# Editing a nanobody against an ANTAR domain-containing protein

The target is an ANTAR domain-containing protein from Actinosynnema.

Target sequence: MSSDQQHPTTDEQALRQELAEAQATLRQLRSAMPTNRLIGVATGIIAERLRVTPERALDTLVRASQNDNRKLRDVAMDVVNEHRGLTTLDG

Starting nanobody, numbered sequentially: EVQLQASGGGLVQAGGSLRLSCAASRSVFDLFGSGWYRQAPGKQRELVASISTRGKTNYPDSVKGRFAISRDNAENTVYLQMNSLKPEDTAVYYCNTFLFSSVMFWGQGTQVTVSS

The predicted pose of the binder on its target:
């Protein structure tokens, strides 16, 4: 949790609650995205980060899905959620 | 394409220490995990350390307590601190990036030789 744990103010507590609720809403909205769109977004993120073609990036998602025995949608969702850097406060 | 450059290998006497570096050409370690592997002649490549995007580390028993992996996302670099080195640690050491359990890229190897 935050480093200032002893006596958060009422305003600070309210801001933390709003942040947590917004993050949960974002995860719920992303979970409602059509599978093909989610995979496309994840592909774009990987292609940009690794400077590879979209085809190569999609292949990396497919390989990760196969190696972990996970649905491709779920692998793509993890990529999308982690790309923001502040997807959770470790929650 | 992103490139990984492993360095820091060399010759060291038993009981000594070495620090290996794996530098990435782009900012990748906030989204991709990294690992160090080694391969001795006639042996299979084996994991010696890994670090996740969230900083969780993993080590096999053969190096636990002697090796430490760390990262510096601002420098796009992952490190392997190797202490109390033994002749059995002699190997070519490789770094990689991974997405979940799928290896994405391998770096070139760096030779570590521990003399008795």
């Amino acid at each position: 949790m935050s480093s200032d744990q002893q006596h958060p103010t009422t305003d600070e507590q309210a801001l933390r609650q709003e942040l947590a609720e917004a993050q949960a809403t974002l995860r719920q909205l992303r979970s409602a995205m059509p599978t093909n769109r989610l995979i496309g977004v994840a592909t774009g993120i990987i292609a940009e980060r690794l400077r590879v073609t979209p085809e190569r990036a999609l292949d990396t998602l497919v390989r990760a899905s196969q190696n972990d025995n996970r649905k491709l949608r779920d692998v793509a969702m993890d990529v999308v959620n982690e790309h923001r850097g502040l997807t959770t406060l470790d929650g | 394409e992103v490139q990984l450059q492993a360095s820091g290998g060399g010759l060291v006497q038993a009981g000594g220490s070495l620090r290996l570096s794996c530098a990435a050409s782009r900012s990748v370690f906030d989204l991709f995990g990294s690992g160090w592997y080694r391969q001795a002649p006639g042996k299979q490549r084996e994991l010696v350390a890994s670090i996740s995007t969230r900083g969780k580390t993993n080590y096999p028993d053969s190096v636990k307590g002697r090796f430490a992996i760390s990262r510096d996302n601002a420098e796009n670099t992952v490190y392997l601190q190797m202490n109390s080195l033994k002749p059995e640690d002699t190997a070519v050491y490789y770094c990689n990036t991974f997405l979940f359990s799928s290896v994405m890229f391998w770096g070139q190897g760096t030779q570590v030789t521990v003399s008795s």

All structures and binding outcomes here come from computation, and none from experiment.

## F100W

What does a larger aromatic do in the binder's CDR3? F100W is predicted to impair binding relative to the starting design, our baseline. F100 packs against target V75 and D78, whereas the mutant has no reliable pose. Tryptophan may be too bulky here.

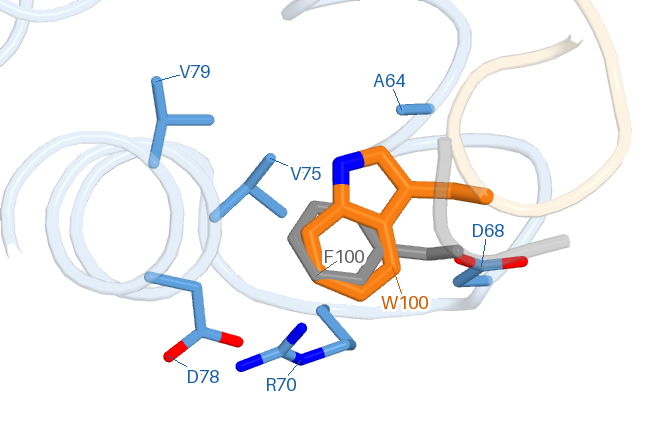
F100W near target V75 and D78, with the old side chain gray, the new one orange and target residues blue. These views use one predicted model apiece and draw its polar contacts as dashes; a bond that most other predictions lack is treated as absent in the text.

## L31N and F100V

How do a polar CDR1 residue and a smaller CDR3 residue fare together? L31N with F100V gives a large predicted loss. Binder L31 rests against target R49 and E82, and F100 against V75 and D78. The mutant cannot be placed confidently; either edit could be responsible.

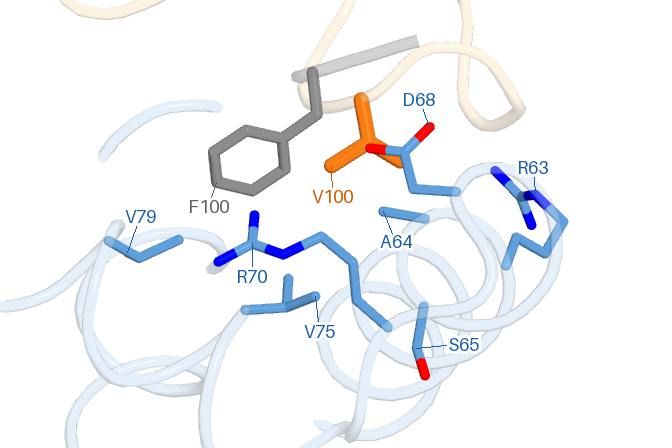
F100V overlaid on the baseline pose, near target A64, D68 and V75.

## R54Y

What happens when tyrosine replaces arginine in CDR2? R54Y underperforms in silico. Binder R54 forms salt bridges with target E82 and D90, which neutral tyrosine cannot do. The lost charge may explain why the mutant's pose is uncertain.

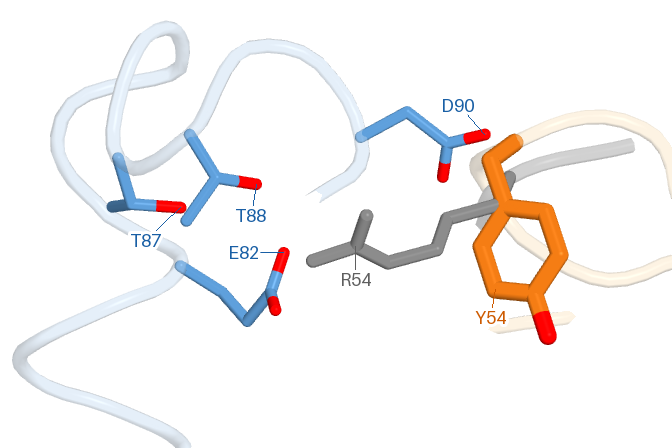
R54Y overlaid on the baseline pose, near target E82 and D90.

## L31Y

How does a ring fare at binder position 31? L31Y brings a predicted loss, with no dependable pose. Leucine's place against target R49 and E82 may be too confined for tyrosine.

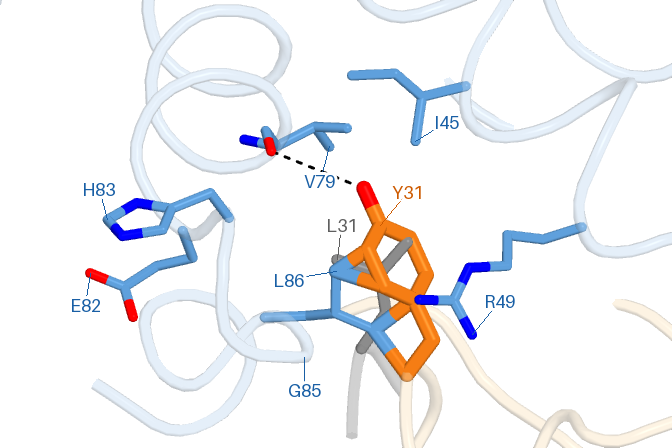
L31Y near target R49, E82 and H83.

## R26E and F100D

What do acids do in CDR1 and CDR3? R26E with F100D is predicted to impair binding severely, leaving the pose unresolved. Binder R26 forms a salt bridge with target E48 and hydrogen bonds to the backbone of E48 and R49. Glutamate could repel E48, and aspartate replacing F100 could repel target D78, but their effects cannot be separated.

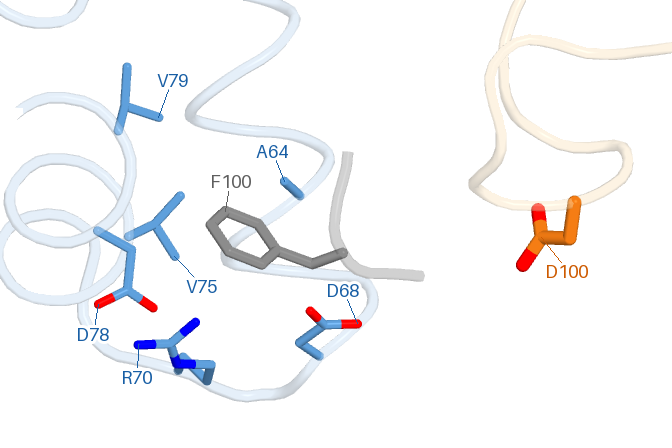
F100D overlaid on the baseline pose, near target D68, V75 and D78.

## D30A and L99I

What follows from removing an acid and reshaping a leucine? D30A with L99I underperforms badly in silico. Binder D30 pairs with target R49, and L99 touches V79. Alanine gives up the charge and isoleucine branches closer to the backbone; either might account for the lack of a convincing pose.

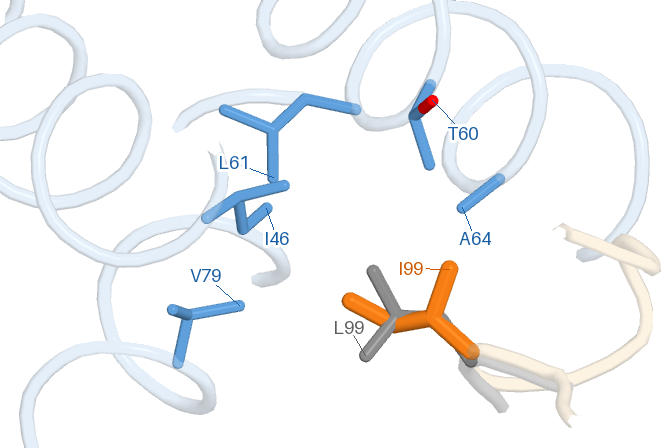
L99I near target L61, A64 and V79.

## F32W

How does a bigger ring fare in CDR1? F32W is predicted to impair binding. Binder F32 makes a hydrophobic contact with target L50, while the mutant finds no clear placement, perhaps because tryptophan needs more room.

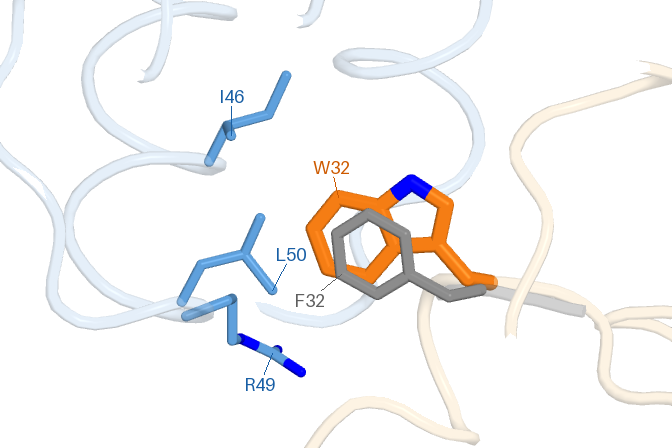
F32W near target I46, R49 and L50.

## F100H

What does a polar ring do at binder position 100? F100H gives a predicted gain and becomes the baseline. Where phenylalanine lies against target V75 and D78, histidine packs with A64, D68 and D78 and hydrogen bonds to both aspartates. Its ring nitrogens seem better suited to this acidic patch. Elsewhere, binder T53 gains a hydrogen bond to target E82, and binder L99 reaches A64.

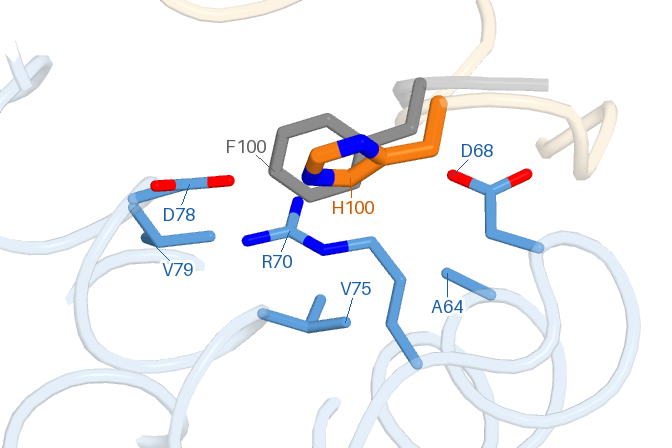
F100H near target A64, D68 and D78.

## R54K

What changes when one base replaces another in CDR2? R54K leaves predicted binding about the same, so the baseline keeps R54. Both side chains form a salt bridge with target E82, suggesting that charge matters more than exact shape.

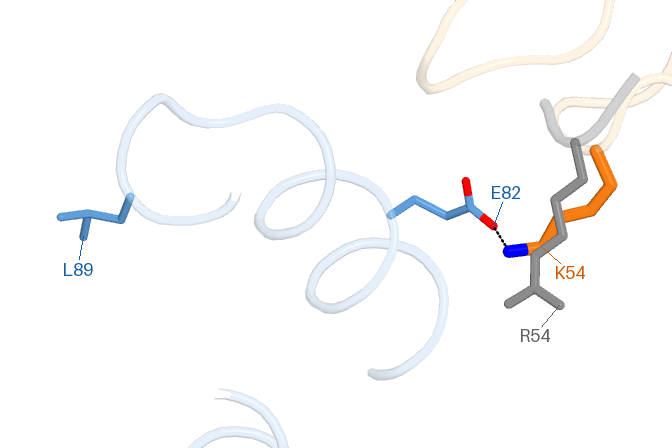
R54K near target E82 and L89.

## L99H

How does histidine fare at binder position 99? L99H underperforms in silico. In this baseline, leucine nestles among target T60, L61, A64 and V79, but histidine retains only V79. A flat, polar ring probably fits this largely hydrophobic surface less well.

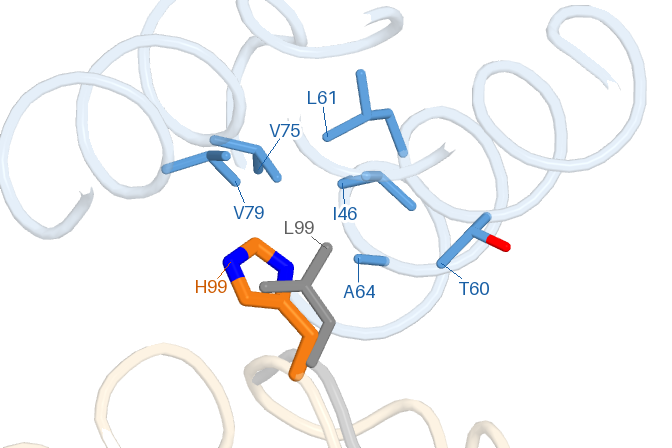
L99H near target T60, L61, A64 and V79.

## L31I

What does leucine's isomer do at binder position 31? L31I makes little predicted difference and is not kept. Isoleucine preserves the packing with target R49, E82 and H83 and gives up V79, a contact that appears dispensable here.

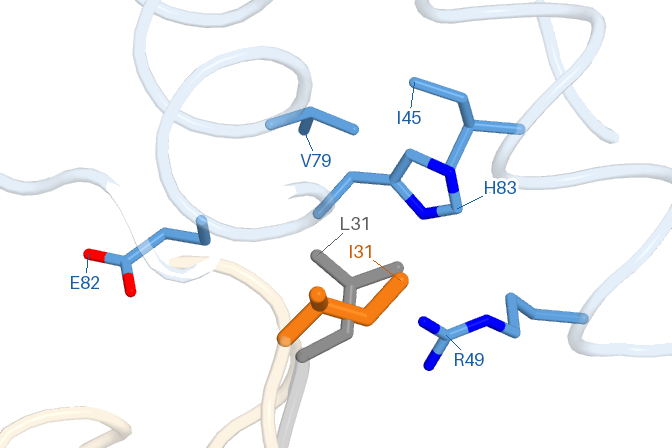
L31I near target R49, V79, E82 and H83.

## D30Q and T53F

How do an amide in CDR1 and an aromatic in CDR2 combine? D30Q with T53F produces a steep predicted loss and no trustworthy pose. Glutamine lacks the charge that pairs binder D30 with target R49, and phenylalanine lacks the hydroxyl that links binder T53 to E82. Either or both may matter.

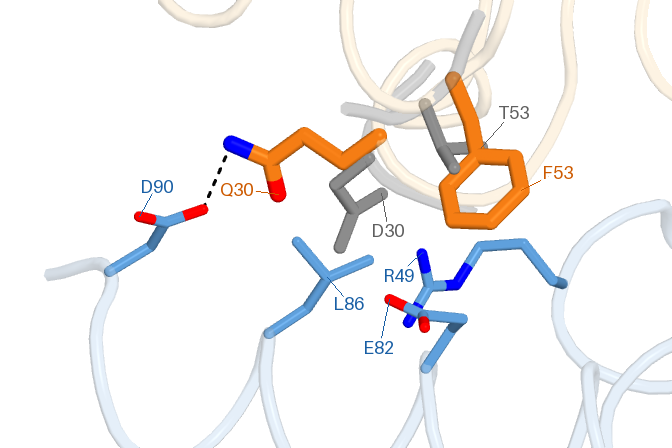
D30Q and T53F near target R49 and E82.

## V103D and F105I

What do an acid and an aliphatic residue do late in CDR3? V103D with F105I is predicted to impair binding greatly, and the mutant has no settled pose. Binder F105 lies against target L50 and R56, which isoleucine may cover less well. Binder V103 has no consistent target contact, but a charge there could disturb the loop, so the cause stays open.

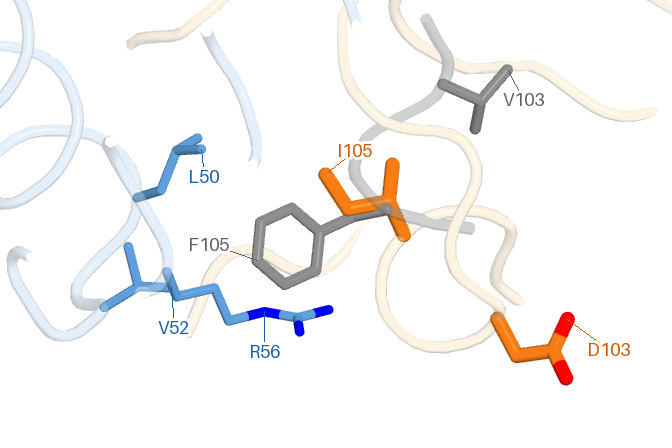
F105I and V103D, with target L50, V52 and R56.

## L31W

What does tryptophan do at binder position 31? L31W underperforms in silico. Leucine fits among target R49, V79, E82 and H83, while the mutant cannot be positioned reliably. Together with L31Y, this suggests little room for large rings.

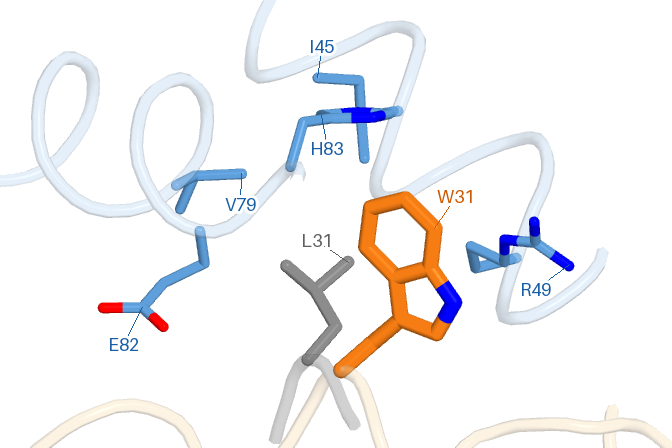
L31W near target R49, V79, E82 and H83.

## S102G

What happens when a CDR3 serine becomes glycine? S102G causes a large predicted loss. Binder S102 touches target A64, and without that side chain the pose is uncertain. So small a contact hardly explains the drop; glycine may also loosen the loop.

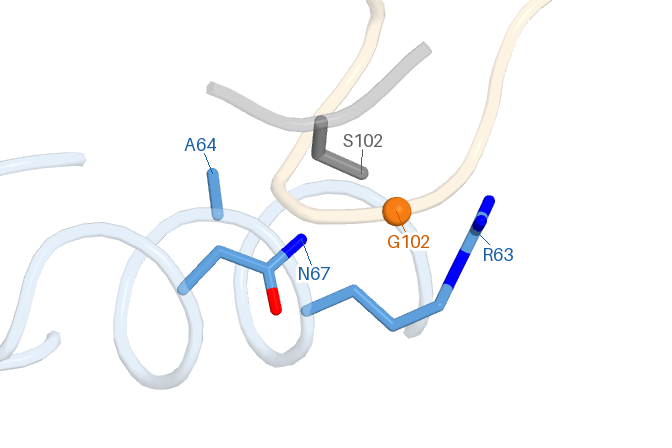
S102G overlaid on the baseline pose, near target R63, A64 and N67.

## L31I and M104D

How does isoleucine in CDR1 combine with an acid in CDR3? L31I with M104D outperforms in silico, and both edits enter the baseline. Binder M104 touches target L50 and T60; aspartate keeps T60 and adds a salt bridge with R63. Binder I31 again holds R49, E82 and H83 without V79. Binder V28 and S101 also gain packing with target R49 and N67, respectively.

Since L31I alone changes little, M104D is the likelier source of the gain, plausibly by matching the target's positive charge.

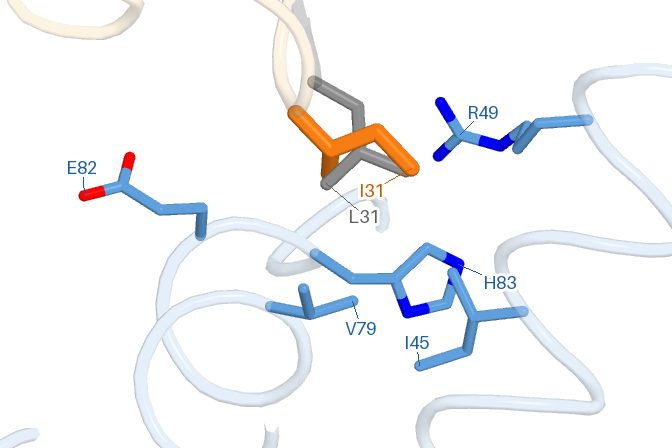
L31I near target R49, E82 and H83.

## S102H

What does a larger side chain do at binder position 102? S102H is predicted to improve binding and joins the baseline. Serine touches target R63 and A64, and histidine extends to T60, so broader coverage of this helix may be the benefit. Binder H100 also gains contact with target V75. Binder D104 switches its salt bridge from target R63 to R56, while binder E1 loses its bridge to R56.

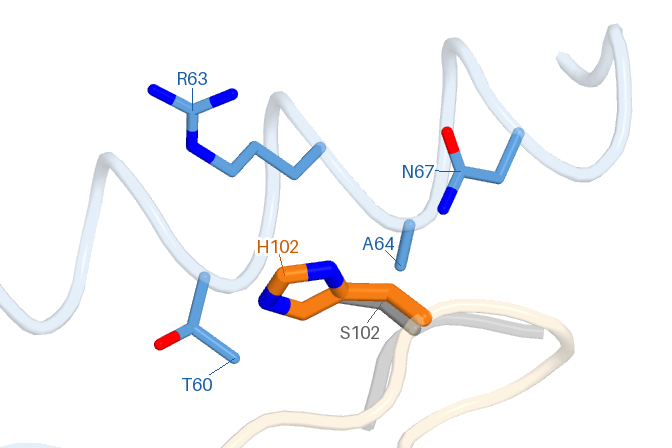
S102H near target T60, R63 and A64.

## H100N

How does an amide compare at binder position 100? With H100N, predicted binding is roughly level, and the baseline keeps histidine. H100 now hydrogen bonds to target D68, R70 and D78. Asparagine loses contact with V75 and D78, but still packs with A64 and D68 and hydrogen bonds to R70 and the A64 backbone. Hydrogen bonding seems to matter more than having a ring.

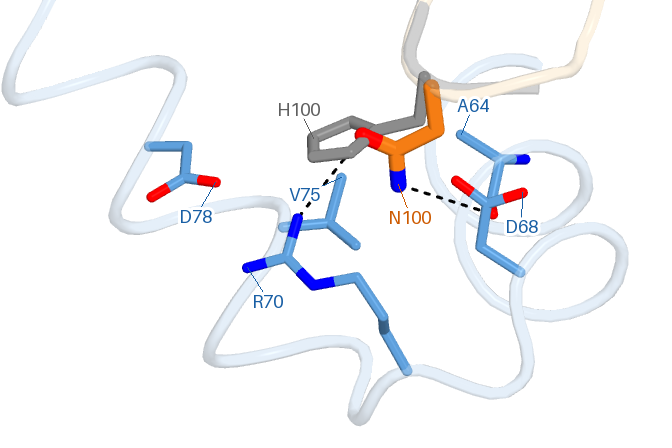
H100N near target A64, D68 and R70.

## H100F

What does the original phenylalanine do in this background? H100F underperforms by a wide margin in silico, so histidine stays. Phenylalanine packs against only target V75 and D78 and cannot make the hydrogen bonds to D68, R70 and D78. Binder D104 also loses its packing with target T60. This supports a preference for a polar side chain at position 100.

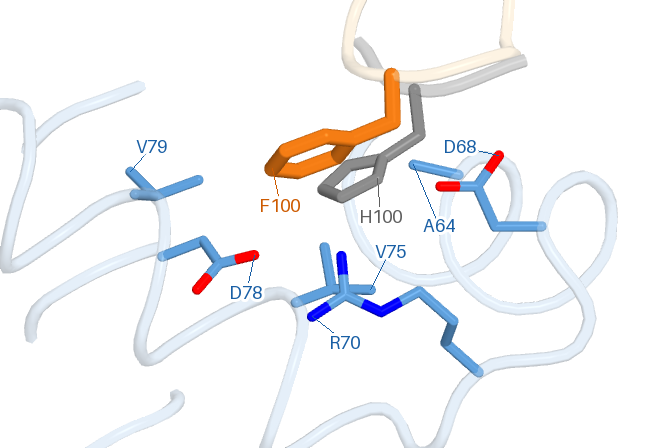
H100F near target D68, R70, V75 and D78.

## What this target wants from a binder

The best design carries L31I, F100H, S102H and M104D. It far outperforms the start in silico, though its modelled interface is only moderately confident.

Final sequence: EVQLQASGGGLVQAGGSLRLSCAASRSVFDIFGSGWYRQAPGKQRELVASISTRGKTNYPDSVKGRFAISRDNAENTVYLQMNSLKPEDTAVYYCNTFLHSHVDFWGQGTQVTVSS

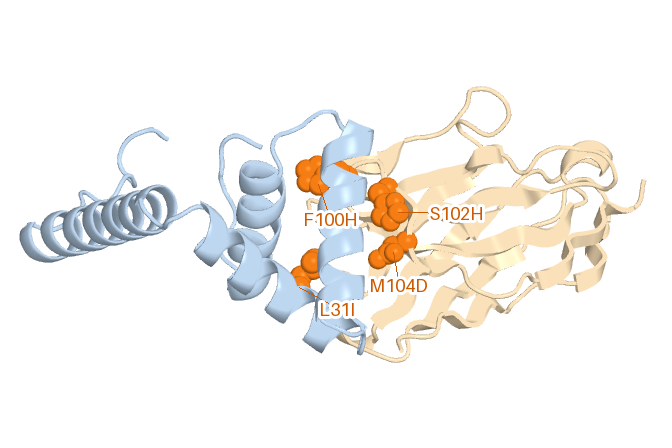
The final complex, with the target pale blue, the binder pale orange and side chains that differ from the start as orange spheres.

In the binder's CDR3, the predictions favor a neutral hydrogen-bonding residue, histidine or asparagine, at position 100, facing target D68, R70 and D78. They favor leucine at 99 against T60, A64 and V79, histidine at 102 along T60, R63 and A64, and probably an acid at 104 near R56 and R63.

In CDR1 and CDR2, they favor leucine or isoleucine at 31 against target R49 and H83, phenylalanine at 32 against I46 and L50, and a positive charge at 54 for E82. Binder R26, D30 and F105 meet target E48, R49 and L50, respectively, and look worth keeping, although they are edited only alongside other positions.

The predictions argue against large aromatics at binder position 31, tryptophan at 32, tyrosine at 54, histidine at 99, phenylalanine or tryptophan at 100, and glycine at 102.